Engineer: The binder covers a proline-rich loop and the neighbouring strands and helix of a PemK/MazF family toxin, from a type II toxin-antitoxin system in Alphaproteobacteria.

The target is MVAAQDQFPDAGDLYWLDFGEASGHEQSGRRPALVVSPRSYNSSSSFVVVCPVTRQSKPWPYKVPLVASSEISGFVLVDQVRSVDRRLRLRRFGGRASDDSLSEVRSVLASILGIPVAP

The starting antibody Fv is VH: QVHLQQSGAELMKPGASVKISCKATGYTFTDVYSEWVKQRPGHGLEWLGEIYLENGKTHYNEKFKGKATFTTDTSSNTAYMQLSSLTSEDSAVYYCSREYGAYFRLYWGQGTSVTVSS VL: DIVMTQATPSIPVTPGESVSISCRSNKSLLLGGVSTWLYWFLQRPGQSPRLLIFRVSYRASGVPDRFSGSGSGTAFTLRISRVEAADVGIYFCLQESPTQNTFGAGTKLELK

The predicted pose of the binder on its target:
């Protein structure tokens, strides 16, 4: 028996979304993405913060391998983080990333944003 | 199930060219790299380069530019490597590999032995 | 150029032992201050290489948890606990970077 998911996305959730048309090096089209904003933000906002997932495994410093309990696989593109309209863009729940994958994504994101990580 | 099937062993004369194939079944992805690796006894493994299946873009190990040429046929899900101007140093087993999800180099072909005899 | 060194060409082991295999680079493999793309492969006699570990410490699908990878910067280790007969073969490290991909020369694991 699988417990019902809360009605709002939480950090670590995977969704299929529509990113629209690409500009430059951005991911576009209908792609999986990892939610990185917590439920507390997502339930209080029209927006959700996500990172796209790609199948392309060519190394890039800001790619994090996705380990998940779903058919979605690949790498999280942490440096393509974006805020999207939750109701307009999130199409279908795609499972959850492992705690280790989410933790690494958040660490890379903090590095990109210059957020110090306390020892 | 995903399987990479390489073409059979080749016995070649110096100066000839050979073309090795690597056909994927159970796997239709085009937004991935296919890679080639050379193995000689005493020289370990050497990365030859890669081709992006979707658009045919190649990257070669500098050591093998001019020796190896990669192409692809997406309709048959097959990658190719041609070795030109063969010498005894080209005698080796050549592998193709492909990525899948988070597992780069997860799938490998069985290897193709190329023997260049004088 | 990045050079990968596996200083020990062969390690004899008894089944059930734990073993560590080292791989070193002449330059730091840290990319962007955040990641290292280092792989471990096993090649059993007469077989193709098999991916064990990618990105330093991530196990590939179907690889038992008695295999673990670690390291940073210039020094990396593959640890195998409770070695089995099927673990015999040559272990290669590989570094991947935007400019080049480089294998180590391999470390052969042999039953004593």
């Amino acid at each position: 028996m699988v417990a019902a998911q809360d009605q709002f996305p939480d950090a670590g959730d995977l969704y299929w979304l529509d990113f629209g048309e690409a500009s430059g090096h951005e991911q576009s089209g209908r792609r999986p993405a990892l939610v990185v904003s917590p439920r507390s933000y997502n339930s209080s906002s029209s927006f959700v913060v996500v990172c796209p997932v790609t199948r392309q495994s060519k190394p890039w410093p800001y790619k994090v391998p996705l380990v998940a309990s779903s058919e979605i696989s690949g790498f999280v593109l942490v440096d393509q983080v974006r805020s999207v309209d939750r109701r307009l863009r999130l199409r279908r729940f795609g499972g959850r990333a492992s705690d280790d994958s989410l933790s690494e994504v958040r660490s890379v994101l903090a590095s990109i944003l210059g957020i110090p990580v306390a020892p | 199930q995903v399987h990479l099937q390489q073409s059979g062993a080749e016995l070649m004369k110096p100066g000839a060219s050979v073309k090795i194939s690597c056909k994927a079944t159970g796997y239709t992805f085009t937004d991935v790299y296919s890679e080639w690796v050379k193995q000689r006894p005493g020289h370990g493994l050497e990365w030859l380069g890669e081709i992006y299946l979707e658009n045919g873009k190649t990257h070669y190990n500098e050591k093998f530019k001019g020796k190896a040429t990669f192409t692809t046929d997406t309709s048959s899900n097959t990658a190719y490597m041609q070795l030109s101007s063969l010498t005894s140093e080209d005698s080796a087993v050549y592998y193709c590999s492909r990525e899948y999800g988070a597992y780069f180099r997860l799938y490998w072909g069985q290897g193709t032995s190329v023997t260049v005899s004088s | 150029d990045i050079v990968m060194t596996q200083a020990t060409p062969s390690i004899p082991v008894t089944p059930g032992e734990s073993v560590s295999i080292s791989c070193r680079s002449n330059k730091s493999l840290l990319l962007g201050g955040v990641s290292t793309w280092l792989y471990w492969f096993l090649q059993r006699p007469g077989q193709s290489p098999r991916l064990l570990i990618f990105r330093v410490s991530y196990r590939a699908s179907g690889v038992p948890d008695r295999f673990s990878g670690s390291g940073s910067g210039t020094a990396f280790t593959l640890r195998i606990s409770r070695v089995e007969a099927a673990d015999v073969g040559i272990y290669f490290c590989l570094q991947e970077s935007p400019t080049q991909n480089t294998f180590g020369a391999g470390t052969k694991l042999e039953l004593k």

How does it sit?

Analyst: All structures and outcomes here come from prediction, and none is a laboratory measurement. Numbering is sequential along each chain, and residues not marked heavy or light belong to the target. The light chain covers Pro59, Pro61 and Pro65 and reaches Glu104 on the helix, while the heavy chain meets Ser57 and Lys58.

Engineer: What does light V34N do in round one?

Analyst: Computed binding goes down. Light Val34, in CDR-L1, rests against Pro61, Tyr62 and Val108, whereas the variant has no reliable placement. A polar amide probably suits this greasy patch poorly.

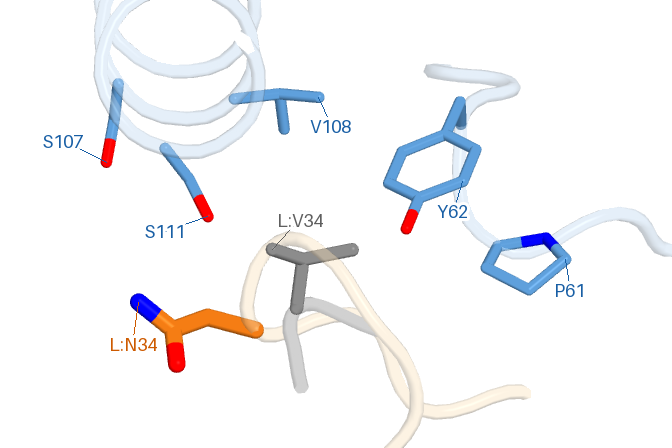
Light V34N near Pro61, Tyr62 and Val108, with the old side chain gray, the new one orange and target residues blue. Only one of the repeated predictions is pictured each time, with dashes for its possible hydrogen bonds; the text goes by what most predictions agree on, which may be fewer bonds.

Engineer: And light Y58L, in CDR-L2?

Analyst: It lowers computed binding. The tyrosine lies against Pro65 and Val67 and hydrogen-bonds to Glu104. With leucine the docking is uncertain, perhaps because a short, branched side chain fits that surface poorly.

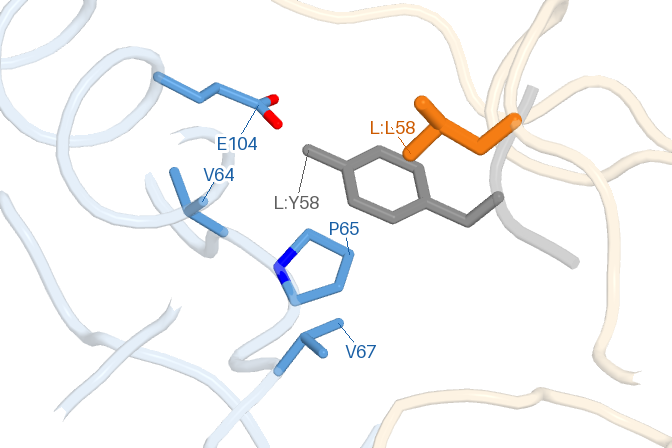
Light Y58L near Pro65, Val67 and Glu104.

Engineer: What about heavy A102V with light V34G?

Analyst: Computed binding falls, with no dependable pose. Glycine removes the side chain facing Pro61, and valine adds bulk where heavy Ala102 grazes Leu66, Gly74 and Phe75. Either could be responsible.

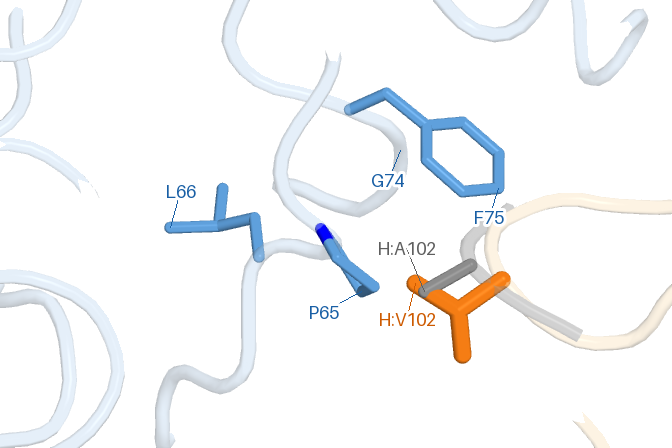
Heavy A102V near Leu66, Gly74 and Phe75.

Engineer: Round four combines heavy D31L with light G32F, F54L and R55Q.

Analyst: Computed binding drops, and the placement is unresolved. The first two positions only skim the target, but light Phe54 and light Arg55 both contact Pro65, so disturbing them is a plausible cause.

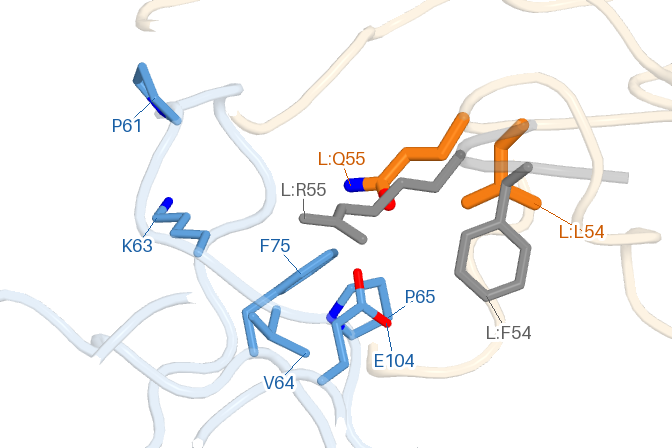
Light R55Q and F54L near Lys63, Pro65 and Glu104.

Engineer: What does light R55E do alone?

Analyst: Computed binding goes down. This CDR-L2 arginine hydrogen-bonds to the Lys63 backbone, touches Pro65 and forms a salt bridge with Glu104. The variant finds no convincing pose, likely because glutamate cannot donate that hydrogen bond and repels Glu104.

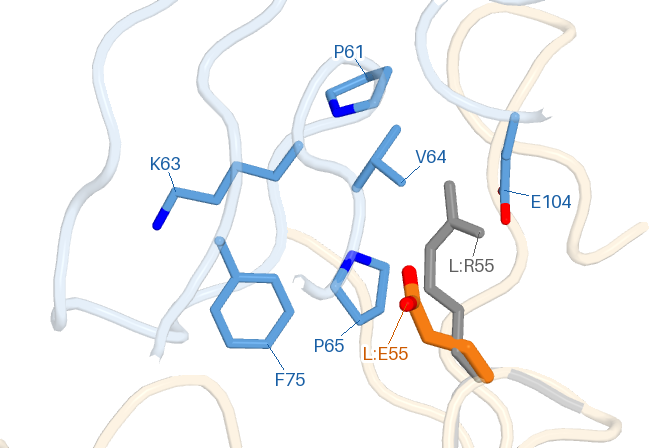
Light R55E, laid onto the earlier pose, near Lys63, Pro65 and Glu104.

Engineer: How about heavy F29Y, E99I and A102Y with light V34G?

Analyst: The set reduces computed binding and leaves the docking unclear. It removes both the hydrogen bond from heavy Glu99 to Ser57 and the packing of light Val34, but no mutation can be singled out.

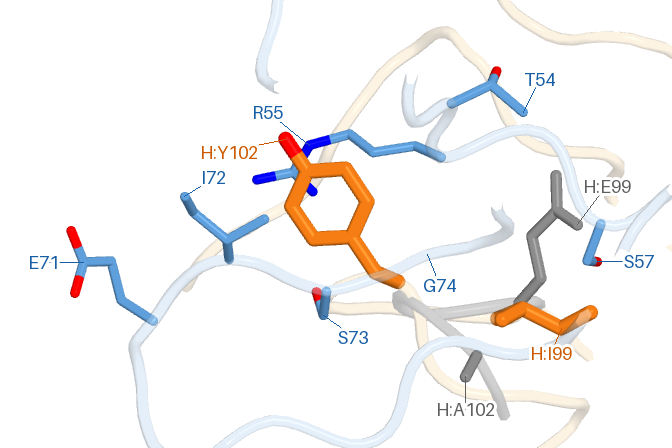
Heavy A102Y and E99I, laid onto the earlier pose, near Ser57, Ser73 and Gly74.

Engineer: Next come heavy F29D, E50L and A102K with light L31I.

Analyst: Computed binding declines, without a trustworthy pose. Heavy Glu50 can no longer pair with Lys58, and the light-chain leucine against Pro61 changes shape. Both may contribute.

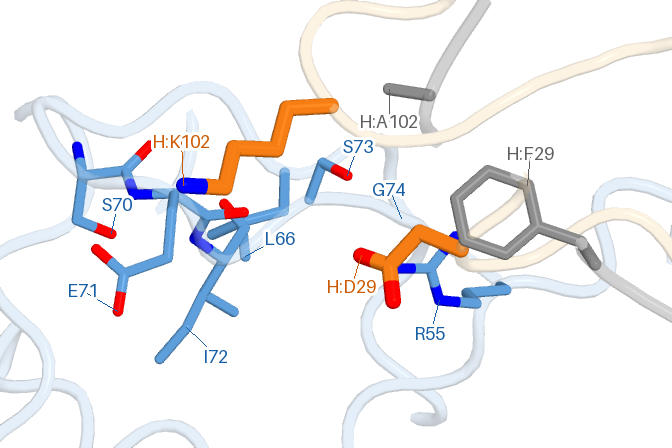
Heavy A102K and F29D, laid onto the earlier pose, near Arg55, Leu66 and Ser73.

Engineer: And heavy E99L and Y100Q with light V34Y and S35M?

Analyst: Computed binding goes down, so the starting design remains the baseline. No clear pose emerges. Larger side chains may crowd Pro61, and methionine lacks the hydroxyl of light Ser35, which hydrogen-bonds to that proline's backbone.

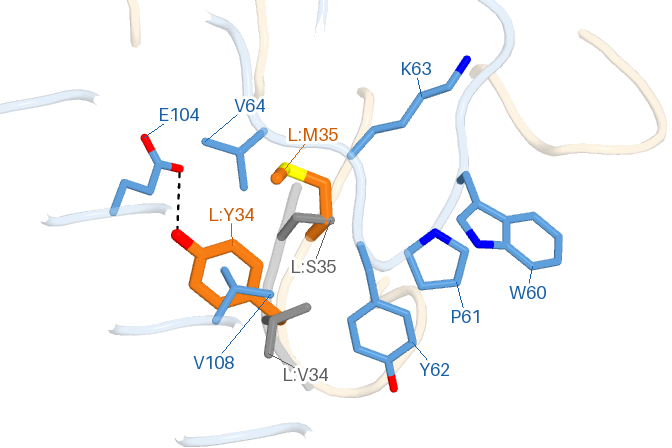
Light V34Y and S35M near Pro61, Tyr62 and Val108.

Engineer: Round nine pairs heavy Y100D with light E96H.

Analyst: Computed binding goes up sharply, and this becomes the baseline. Heavy position 100 has no steady contact either way, and light position 96, in CDR-L3, stays against Pro59, where a ring may fit better than a carboxylate. Elsewhere, the heavy Ala102 backbone gains a hydrogen bond to Ser73, and heavy Phe104 reaches Pro65. Neither mutation is tested alone.

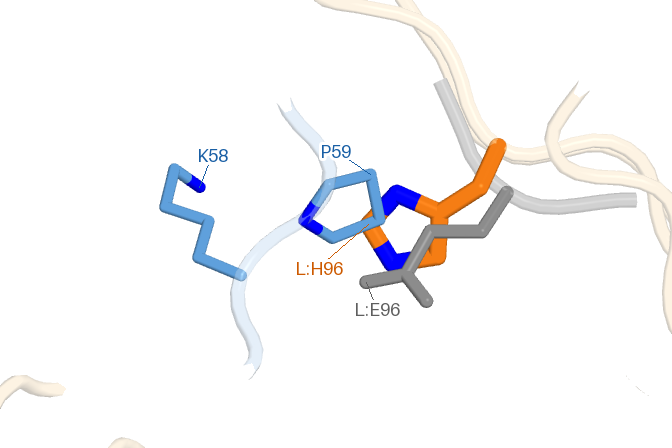
Light E96H near Lys58 and Pro59.

Engineer: From there, what about heavy F29Q and F104I with light S35I and R55Y?

Analyst: Computed binding falls steeply, and the pose becomes unreliable. The set replaces both light-chain residues that hydrogen-bond to the backbone at Pro61 and Lys63, plus the heavy-chain ring covering Pro65, Gly74 and Phe75. Those losses may add up.

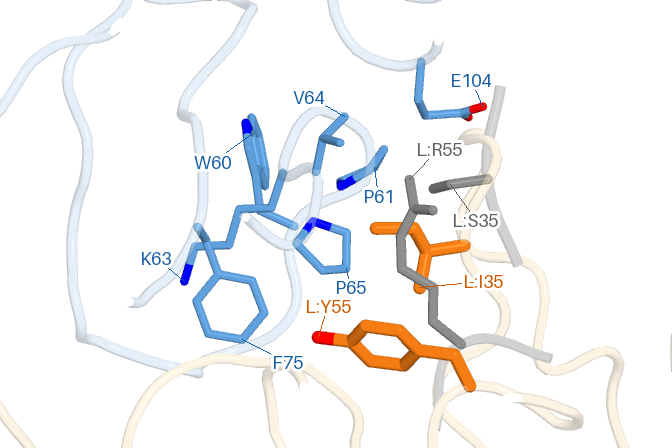
Light R55Y and S35I near Pro61, Lys63 and Glu104.

Engineer: What of heavy F29W, D100Y and R105M with light Y58W?

Analyst: Computed binding rises, giving a new baseline. Heavy Trp29 settles against the target's Arg55, which phenylalanine only brushed. Light Trp58 keeps Pro65 and trades the Glu104 hydrogen bond for contact with the target's Asp100. The broader rings may help, though credit is unassigned.

Heavy positions 100 and 105 make no steady contact, and restoring the tyrosine shows that round nine's aspartate is dispensable here. Heavy Ala102 loses its Ser73 bond but now lies against Pro65, Gly74 and Phe75, as heavy Phe104 leaves Pro65 and Phe75.

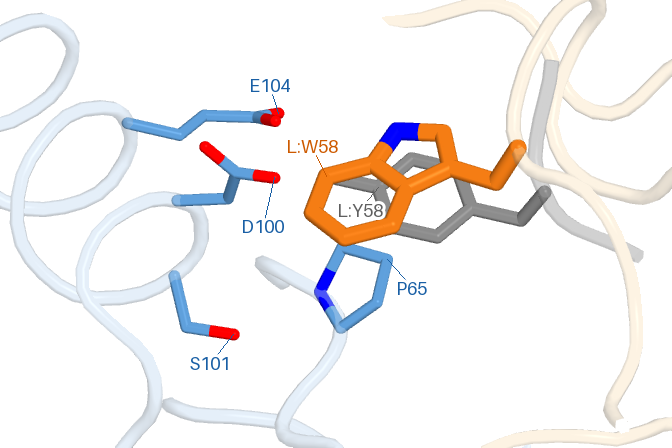
Light Y58W near the target's Pro65, Asp100 and Glu104.

Engineer: How do heavy G101S and Y103F fare with light S35R and F54M?

Analyst: Computed binding goes down a long way. Heavy Ser101 bonds to Ser73, and light Arg35 reaches the Lys63 backbone and Glu104. However, light positions 34 and 35 let go of Pro61, and light position 54 and heavy Ala102 leave Pro65. The new polar contacts apparently fail to repay that lost packing.

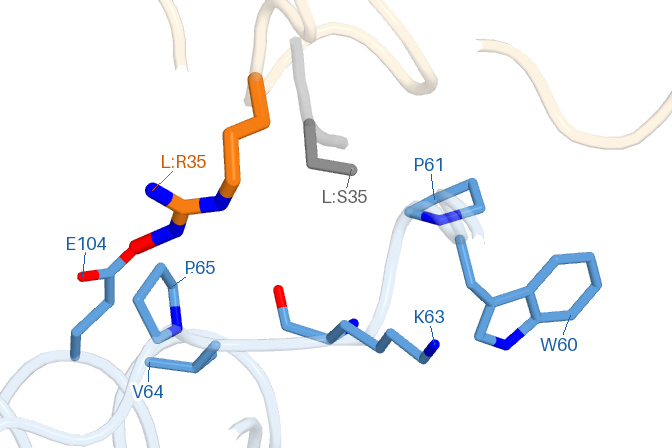
Light S35R near Pro61, Lys63 and Glu104.

Engineer: And light V34M with light W58M?

Analyst: Computed binding holds about level, so the baseline stays. Light Met34 extends beyond Pro61 and Tyr62 to Val108 and Ser111, while light Met58 keeps Pro65 but loses the target's Asp100. The effects may cancel, or both sites may tolerate a flexible nonpolar side chain.

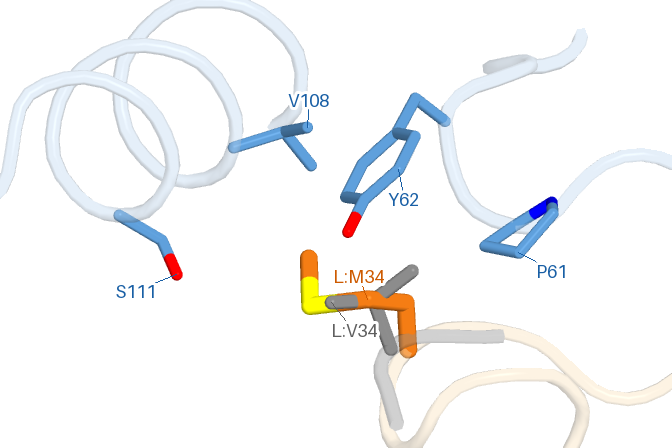
Light V34M near Pro61, Tyr62, Val108 and Ser111.

Engineer: Round fourteen is heavy E99H, in CDR-H3.

Analyst: Computed binding goes up, and the mutation joins the baseline. Glutamate makes two hydrogen bonds to Ser57, which histidine scarcely touches, and light Arg55 loses its Glu104 salt bridge. Meanwhile, heavy Tyr100 comes to rest on Ser73 and light Trp58 on Glu104. The benefit may be indirect, since the histidine's own contacts don't explain it.

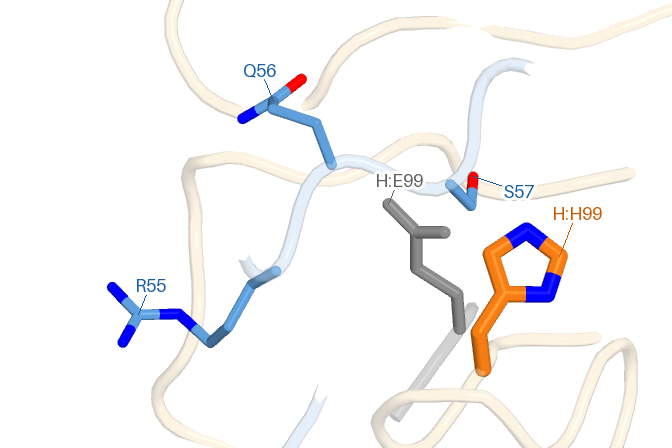
Heavy E99H near the target's Arg55, Gln56 and Ser57.

Engineer: What follows from heavy D31N, G101A and Y103A with light S97T?

Analyst: A large drop in computed binding. In the baseline, heavy Asp31 forms a salt bridge with the target's Arg55 and a backbone hydrogen bond with Gln56, but asparagine only grazes them. Heavy Ala101 meets Ser73 as heavy Tyr100 leaves it, and light Leu31 loses Pro59 and Trp60. These losses seem to outweigh the regained Glu104 salt bridge.

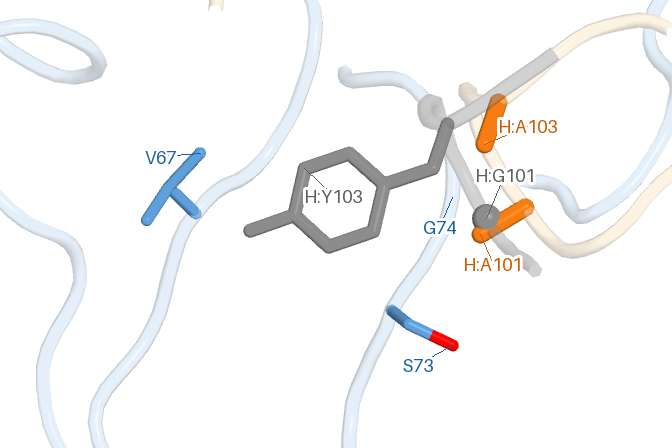
Heavy G101A and Y103A near Val67, Ser73 and Gly74.

Engineer: And heavy D31S with light R55W?

Analyst: Computed binding goes down. The serine makes no lasting contact, and heavy Tyr52 loses its hydrogen bond to Gln56. The tryptophan keeps Pro65 but drops the Lys63 backbone bond. Either site could account for the decline.

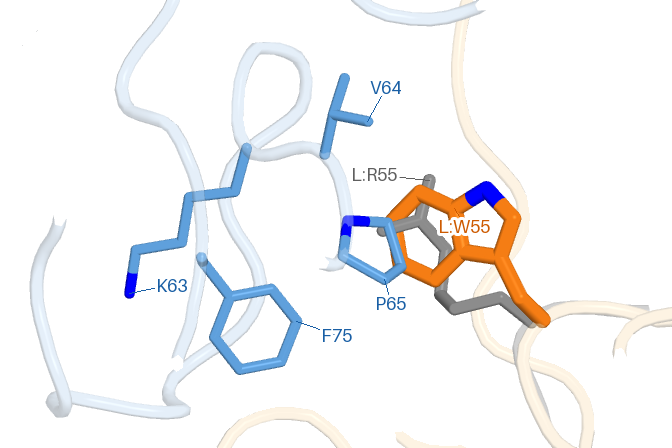
Light R55W near Lys63, Pro65 and Phe75.

Engineer: What about heavy Y52F and G101E with light L31I and S35M?

Analyst: Computed binding falls markedly, with no credible placement. The set removes the hydroxyls facing Gln56 and Pro61, adds charge near Phe75 and reshapes the side chain covering Pro59 to Pro61. Their separate effects are unknown.

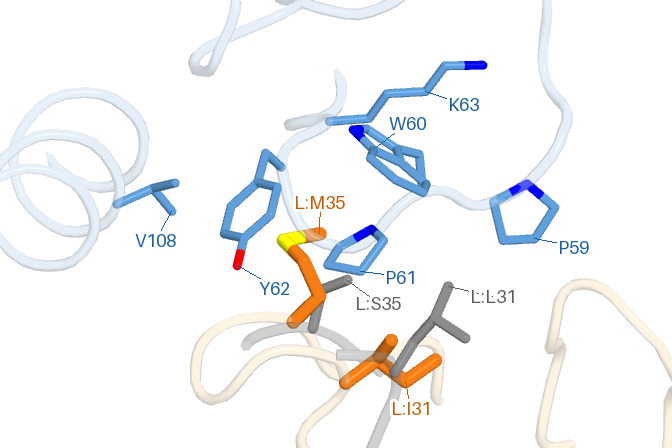
Light S35M and L31I near Pro59, Trp60 and Pro61.

Engineer: Which design comes out best overall?

Analyst: The one from round fourteen, carrying heavy F29W, E99H and R105M with light Y58W and E96H. Its computed binding is far above the start, and its interface is confidently predicted.

Its sequence is VH: QVHLQQSGAELMKPGASVKISCKATGYTWTDVYSEWVKQRPGHGLEWLGEIYLENGKTHYNEKFKGKATFTTDTSSNTAYMQLSSLTSEDSAVYYCSRHYGAYFMLYWGQGTSVTVSS VL: DIVMTQATPSIPVTPGESVSISCRSNKSLLLGGVSTWLYWFLQRPGQSPRLLIFRVSWRASGVPDRFSGSGSGTAFTLRISRVEAADVGIYFCLQHSPTQNTFGAGTKLELK

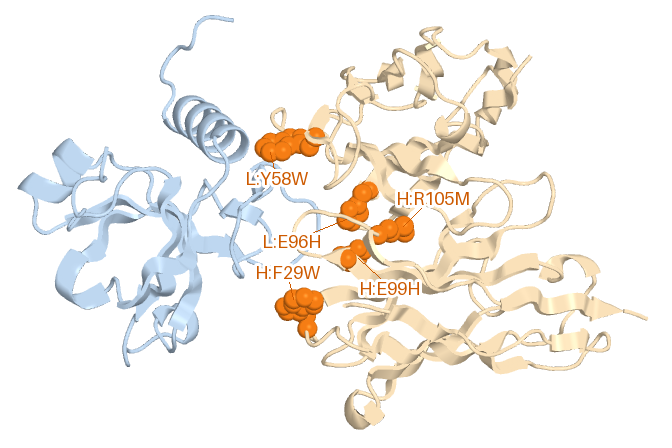
The final complex, with the target pale blue, the binder pale orange and side chains that differ from the start as orange spheres.

Engineer: So what does this target want from a binder?

Analyst: The predictions favor nonpolar and ring-shaped cover for its prolines: light Leu31, Val34, Trp37 and His96 around Pro59 and Pro61, and light Phe54 and Trp58 with heavy Ala102 around Pro65. Light Ser35 and Arg55 supply hydrogen bonds to the target's backbone. At the other edge, heavy Trp29, Asp31 and Tyr52 offer a ring, a negative charge and a hydroxyl to the target's Arg55 and Gln56.

Single mutations support histidine over glutamate at heavy 99 and argue against asparagine at light 34, leucine at light 58 and glutamate at light 55. Most other preferences rest on contacts and grouped mutations, which caution against trading proline packing for extra polar bonds.